A lone tryptophan sits on a strand of the target, thymidylate kinase from Gammaproteobacteria (the sequence may cover just one domain). A 71-residue minibinder lays its second helix against that tryptophan and pairs its third strand with a nearby target strand.

Target sequence: MDLMHAQAEFEAGHLTGAAAEPSEKGNGWHLLFHTPTGKIEMLTDHSGHERLYHTLKQVTEVGRDIGFESIRVEEHF

Starting binder: GPRFLSPEFASLLAVQAVEVGDRPAVVVDISRLSDEQKDSFLRQVIKNPEVAEVYMIGVDTVTIFRRRERQ

Backbone model:
């Protein structure tokens, strides 16, 4: 989902948490969302391509812009 | 200091033991780390088998929960 969709889903109570996951190549972080059904959603650009943030500062700021007070940091697939 | 901190970070970071509810945790101030050092630190912490959960609050505070032994 893109940023606008993630903000709407957060306001609707459909996102139960957010996590920063390191990129496999070690050049940044992806932002992931947990849903009540257990499905994992990823933050994308408007075109549906994966969004990579090059610093933890950037990804944590995006998480706050969506509405999360904190985010997890995890190694995950 | 917590054993999950590597020696390179143990001397640089302000660390405080706390309890969140009944869960012991460690709060680490990473405000003095560069962006590259923050990335390196968090990548090391999340790989440590003694670490259960890691939370970022803002960009400067990390809360680390240790894995509990249960029978």
């Amino acid at each position: 989902m893109d940023l606008m969709h993630a903000q709407a889903e957060f306001e609707a109570g459909h996102l139960t948490g957010a996590a920063a996951e390191p990129s496999e190549k070690g050049n940044g972080w992806h932002l992931l969302f947990h849903t009540p059904t257990g499905k994992i959603e990823m933050l994308t650009d408007h075109s549906g391509h994966e969004r990579l943030y090059h610093t933890l500062k950037q990804v944590t700021e995006v998480g706050r812009d969506i509405g999360f007070e904190s985010i997890r940091v995890e190694e995950h697939f | 200091g917590p054993r999950f901190l590597s020696p390179e970070f143990a001397s640089l970071l302000a660390v405080q033991a706390v309890e969140v509810g009944d869960r012991p945790a460690v709060v680490v101030d990473i405000s003095r780390l560069s962006d590259e050092q923050k990335d390196s630190f968090l990548r090391q912490v999340i790989k440590n088998p003694e670490v259960a959960e890691v939370y970022m609050i803002g960009v400067d505070t990390v809360t680390i929960f240790r894995r509990r032994e249960r029978q």

All structures and effects on binding here are computed, not measured. Each variant makes one replacement in the template, the best binder so far, and is compared with it.

## Met56 to alanine

Does p.Met56Ala reduce how well the binder holds the target? Yes, the predicted hold is reduced, so the template keeps methionine. On binder strand 3, Met56 rests against target Thr60 and Val73 and makes a backbone hydrogen bond with Ile71. Alanine keeps the bond but loses the packing, suggesting that the side chain adds something beyond strand pairing.

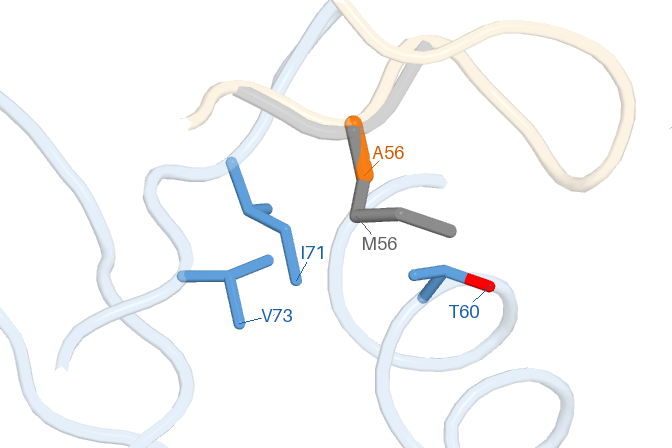
The p.Met56Ala replacement, with the old side chain gray, the new one orange, and target Thr60, Ile71 and Val73 blue. Only one of the repeated predictions is pictured each time, with dashes for its possible hydrogen bonds; only those that persist from model to model count as bonds in the text.

## Ile46 to asparagine

Can p.Ile46Asn be made without losing binding? No, predicted binding drops sharply, and the variant is set aside. Ile46, on binder helix 2, nestles against target Pro22, Val73, Glu74 and Glu75. With asparagine the binder cannot be placed reliably, perhaps because a polar amide suits the nonpolar proline and valine poorly.

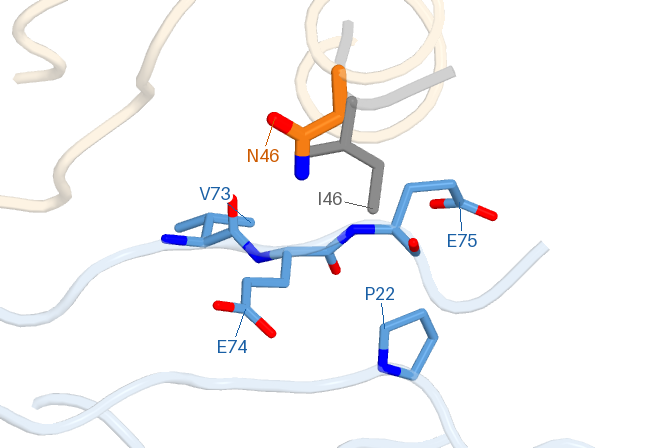
The p.Ile46Asn replacement beside target Pro22, Val73, Glu74 and Glu75.

## Ala52 to leucine

How does p.Ala52Leu change binding? It leaves predicted binding about as it is, and alanine stays. Neither residue at this spot on binder strand 3 makes lasting contact with the target, so the added bulk seems to find nothing to grip.

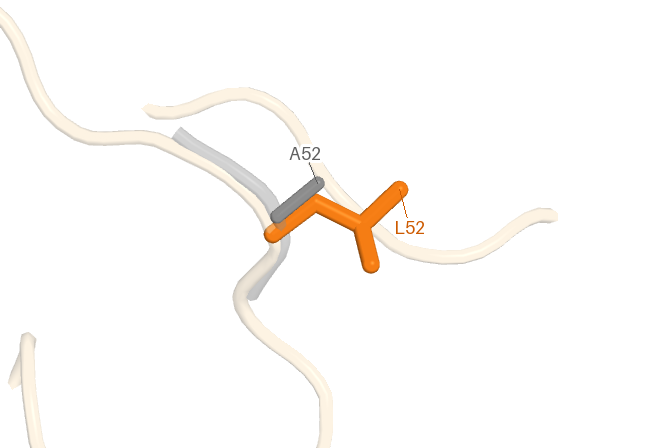
The p.Ala52Leu replacement, with no target residue near enough to draw.

## Asp39 to asparagine

Is p.Asp39Asn likely to harm binding? No, it is predicted to be neutral, and the template is unchanged. Asp39, on binder helix 2, hydrogen-bonds to the backbone of target Leu56. Asparagine instead bonds to target Asn27, Trp29 and the His54 backbone, and leans on Trp29. Binder Arg43 also gains bonds to the backbone of target Ser23 and Gly26. One polar network apparently serves as well as the other.

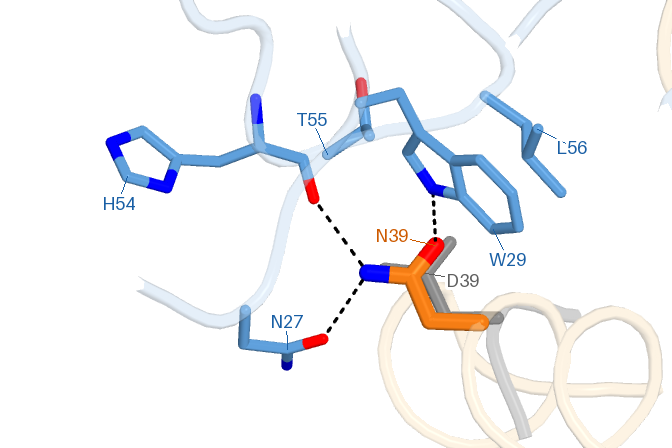
The p.Asp39Asn replacement among target Asn27, Trp29, His54, Thr55 and Leu56.

## Ile46 to valine

Suppose p.Ile46Val is introduced: what happens to binding? It is expected to weaken, so isoleucine stays. One carbon smaller, valine still meets target Val73 and Glu75 but no longer reaches Pro22 or Glu74. Binder Met56 also loses its packing against target Thr60 and Val73, while binder Val59 picks up Thr60. Being nonpolar seems insufficient here without the reach to fill the site.

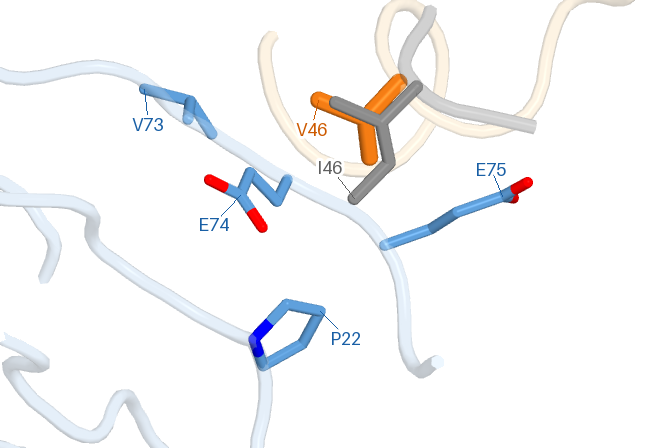
The p.Ile46Val replacement beside target Pro22, Val73, Glu74 and Glu75.

## Ile46 to serine

What is the verdict on p.Ile46Ser: tighter, looser or the same? Much looser, by prediction, and it is not kept. No dependable arrangement of the complex emerges. Small and polar, serine probably offers neither the bulk nor the oily surface that isoleucine sets against target Pro22 and Val73.

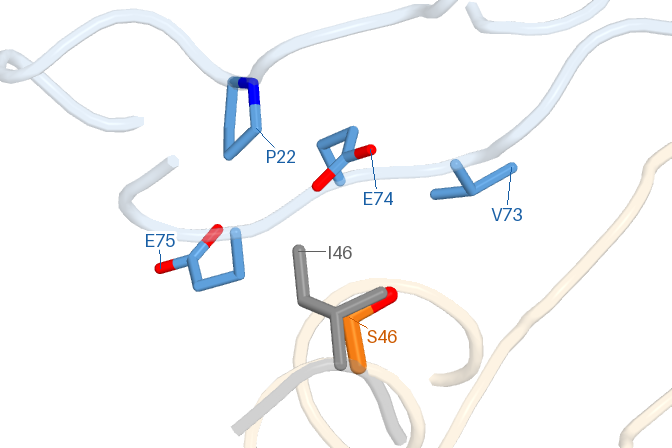
The p.Ile46Ser replacement beside target Pro22, Val73, Glu74 and Glu75.

## Asp39 to valine

Does p.Asp39Val reduce the binder's hold? Yes, the modelled hold is reduced, and aspartate stays. Valine lies against target Trp29 but cannot supply the side-chain hydrogen bond to the Leu56 backbone. Along the same helix, binder Leu42 loses target Leu56, and binder Arg43 trades its contacts with target Gly28 and Trp29 for a salt bridge to Glu75. Since asparagine is tolerated, this position probably needs hydrogen bonding more than charge.

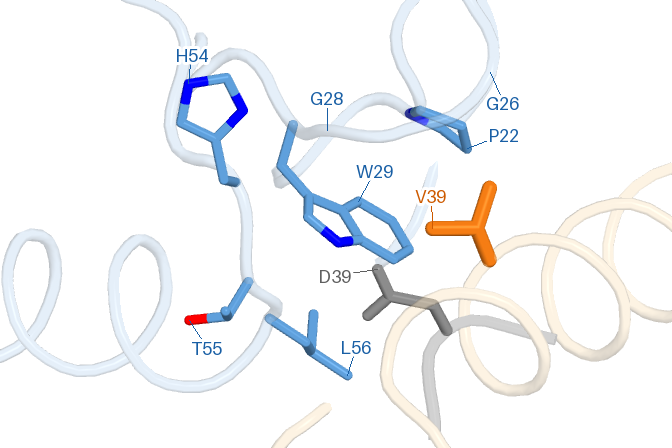
The p.Asp39Val replacement near target Gly28, Trp29, His54, Thr55 and Leu56.

## Met56 to lysine

Can p.Met56Lys be ordered without worrying about binding? No, binding is predicted to drop, so methionine remains. Lysine preserves the backbone bond to target Ile71 and the contact with Thr60, and touches target Leu56 instead of Val73. It has the length that alanine lacks, but its charge may sit poorly on this largely nonpolar patch.

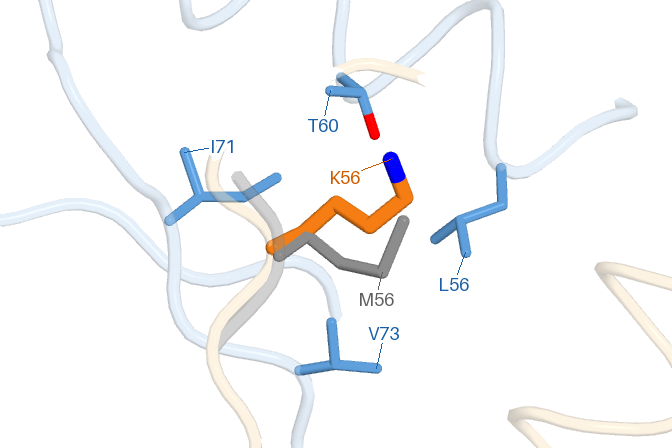
The p.Met56Lys replacement beside target Leu56, Thr60, Ile71 and Val73.

## Ser6 to proline

How does p.Ser6Pro change binding? It boosts predicted binding, and this variant becomes the template. Position 6 lies in a binder loop, and neither residue steadily touches the target, so contacts do not explain the gain. Proline restricts backbone motion and might steady the binder's own fold.

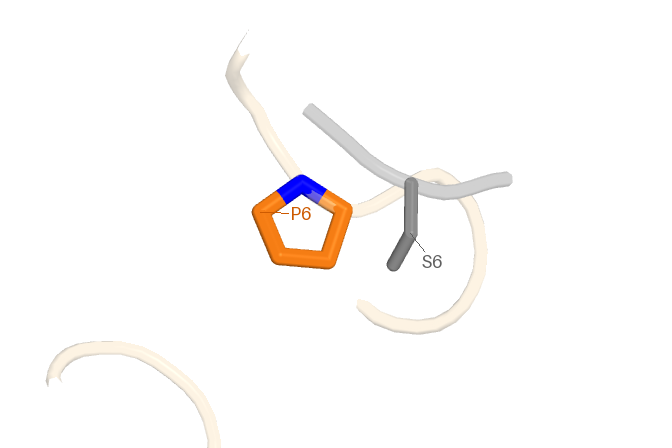
The p.Ser6Pro replacement, with no target residue close enough to show.

## Ile46 to tyrosine

Is p.Ile46Tyr likely to harm binding? Yes, it is predicted to be very harmful, and the template keeps isoleucine. The binder's position on the target becomes uncertain. Tyrosine's long, rigid ring may be too much for the space that isoleucine occupies beside target Pro22 and Val73.

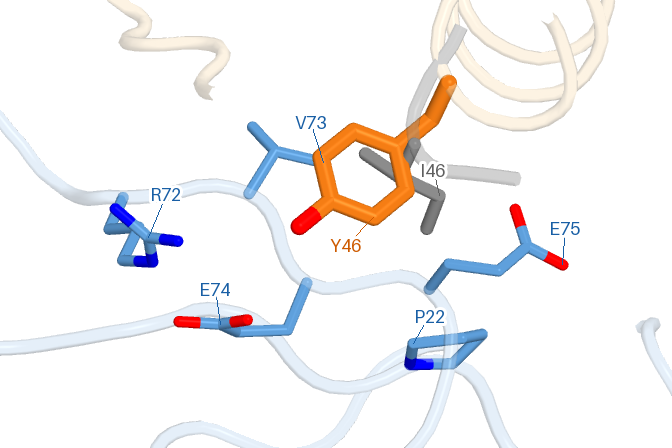
The p.Ile46Tyr replacement beside target Pro22, Arg72, Val73, Glu74 and Glu75.

## Leu42 to methionine

Suppose the binder receives p.Leu42Met: what becomes of its binding? It is expected to improve, and this variant, which also carries Pro6, becomes the template. On binder helix 2, leucine by this stage touches target Trp29, Leu56 and Val73, and methionine touches the same residues. The partners alone therefore do not explain the gain, though a longer, more flexible side chain may fit this nonpolar surface more closely.

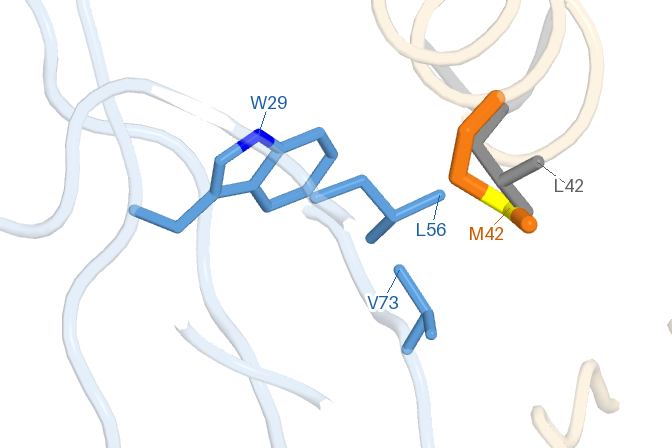
The p.Leu42Met replacement against target Trp29, Leu56 and Val73.

## Val59 to threonine

Is binding tighter, looser or the same with p.Val59Thr? About the same, as computed, so valine stays. From a binder loop, Val59 rests on target Lys57, Thr60 and Glu61. Threonine keeps Lys57 and Glu61 but loses Thr60. It resembles valine in shape, and these charged neighbours probably tolerate its hydroxyl.

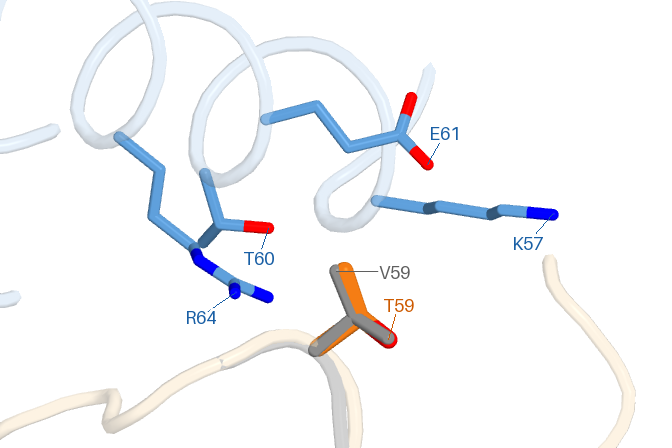
The p.Val59Thr replacement near target Lys57, Thr60, Glu61 and Arg64.

## Val54 to alanine

Does p.Val54Ala lessen the hold on the target? No, the predicted hold is essentially unaffected, and the template stands. Val54, on binder strand 3, meets target Val73 through both its side chain and a backbone hydrogen bond. Alanine keeps only the bond, and binder Met56 also loses Val73. Meanwhile, binder Asp35 gains contact with target Thr55, and the backbone of binder Ile57 bonds to target Arg64. These gains may compensate, or strand pairing may be this position's main job.

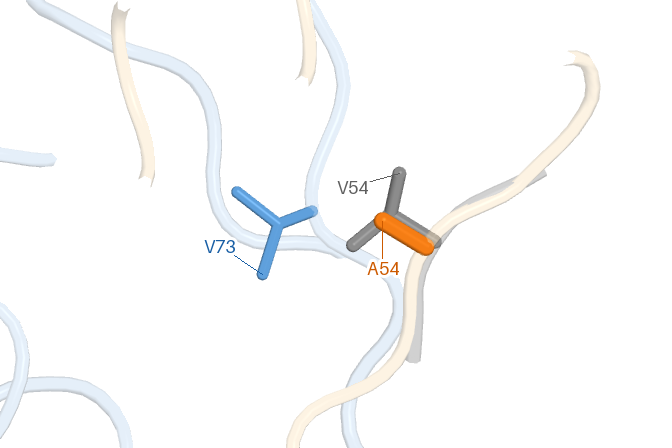
The p.Val54Ala replacement opposite target Val73.

## Val27 to arginine

Can p.Val27Arg be made without sacrificing binding? Yes, binding is expected to hold steady, though the replacement is not carried forward. Neither residue on binder strand 2 consistently reaches the target, so the new charge seems to have no partner there. Binder Asp35 picks up target Thr55, with no evident benefit.

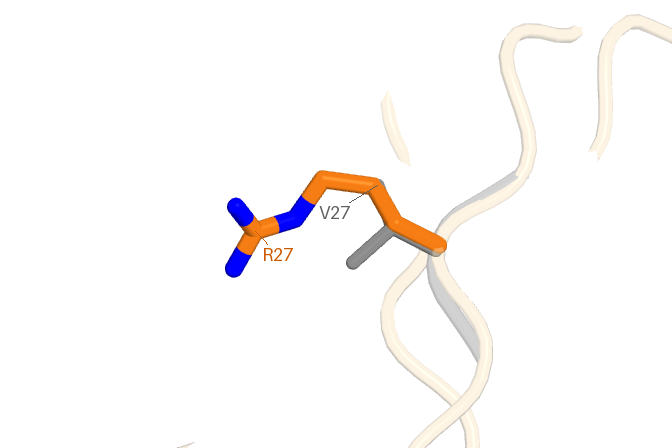
The p.Val27Arg replacement, with no target residue within drawing range.

## Gly1 to leucine

Briefly, what does p.Gly1Leu do to binding? It erodes predicted binding, so glycine stays. This is the binder's first residue, in a loop, and neither version has a lasting contact with the target. The interface offers no explanation for the loss.

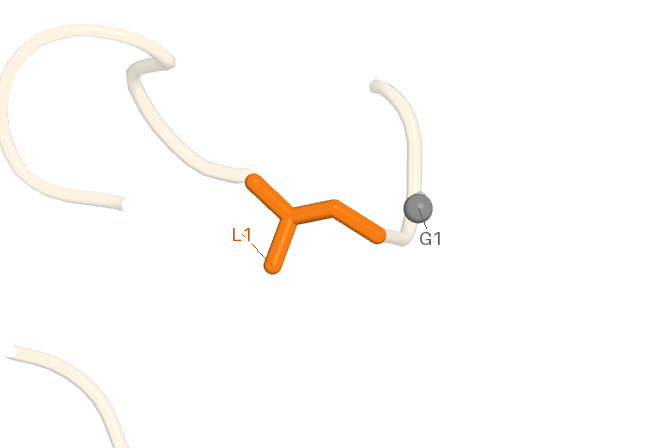
The p.Gly1Leu replacement, with no target residue near enough to appear.

## Ile46 to tryptophan

Is p.Ile46Trp likely to be harmful? Yes, predicted binding suffers greatly, and the variant is dropped. In the current template, Ile46 touches target Pro22, Trp29, Val73, Glu74 and Glu75. Tryptophan retains only the glutamates. Binder Arg43 loses target Gly28 and Trp29, and binder Lys47 loses target Glu75, although binder Asp35 gains target Lys57. The large ring seems unable to settle among the nonpolar residues and may displace this end of the helix.

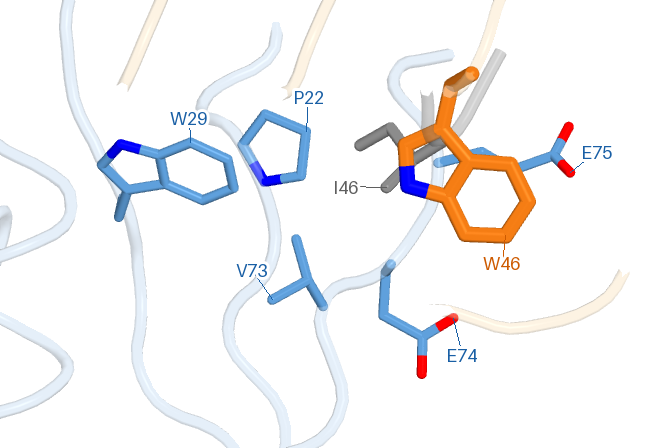
The p.Ile46Trp replacement beside target Pro22, Trp29, Val73, Glu74 and Glu75.

## Val54 to tryptophan

What happens if p.Val54Trp is introduced? Binding is expected to weaken severely, so valine remains. Where valine pairs with target Val73, tryptophan leaves no trustworthy model of the complex. Given that alanine is tolerated, the likely trouble is excess bulk keeping the two strands apart.

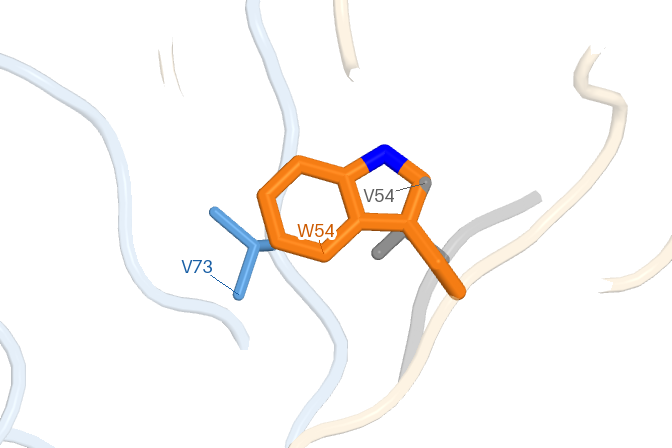
The p.Val54Trp replacement opposite target Val73.

## Asp35 to tryptophan

What is the verdict on p.Asp35Trp: tighter, looser or the same? The same, by prediction, and the template is unchanged. Asp35, on binder helix 2, only grazes target Thr55 and Lys57. Tryptophan lies across target Leu56, Lys57 and Thr60, while binder Asp39 gains packing on target Leu56 and binder Gly58 a backbone bond to target Glu69. However, binder Met42 loses target Trp29, and binder Met56 loses target Leu56 and Val73. The gains and losses appear to cancel.

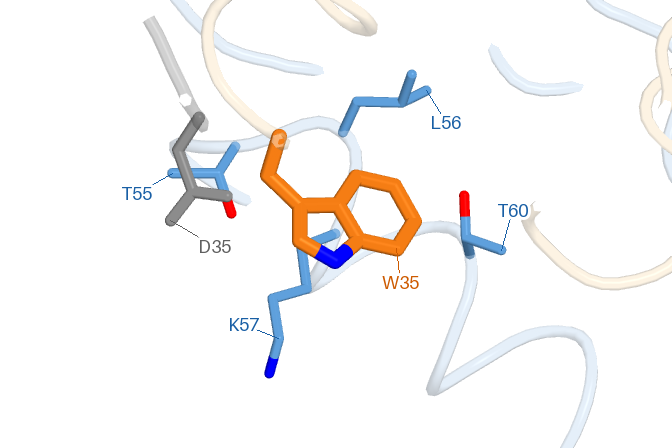
The p.Asp35Trp replacement near target Thr55, Leu56, Lys57 and Thr60.

## What the target wants

The best design overall carries p.Ser6Pro and p.Leu42Met. It is predicted to bind far better than the starting binder, and its interface is modelled with confidence.

Final binder: GPRFLPPEFASLLAVQAVEVGDRPAVVVDISRLSDEQKDSFMRQVIKNPEVAEVYMIGVDTVTIFRRRERQ

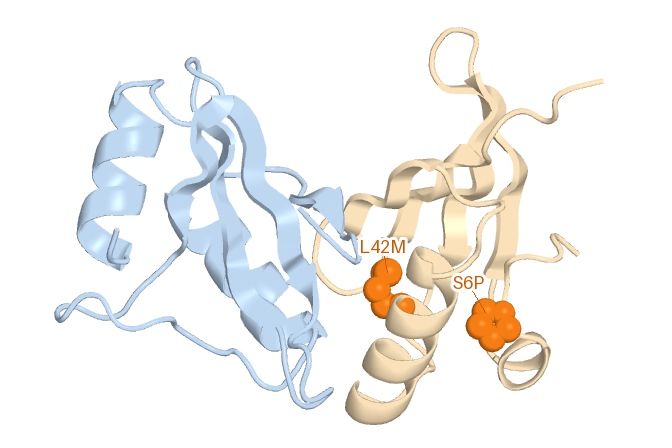
The final complex, with the target pale blue, the binder pale orange, and the side chains from p.Ser6Pro and p.Leu42Met as orange spheres.

The predictions favor a binder helix that covers target Pro22, Trp29, Leu56 and Val73 with well-fitted nonpolar side chains. Binder position 46 is demanding: isoleucine beats valine and far outdoes the polar and aromatic residues tried. Methionine is preferred to leucine at 42, and position 39 suits a hydrogen-bonding aspartate or asparagine. Binder Arg43 and Lys47 add contacts, though no variant replaces them.

Beside the helix, the predictions favor strand pairing from binder positions 54 and 56 to target Val73 and Ile71, with a small side chain at 54 and a long, uncharged one at 56. Binder Glu53 and Tyr55, also untested, rest on target Arg72. Binder positions 35 and 59 accept the alternatives tried, and away from the interface, proline at 6 and glycine at 1 are preferred.

The binder changes to avoid, by these predictions, are smaller, polar or aromatic residues at 46, tryptophan at 54, valine at 39, and alanine or lysine at 56.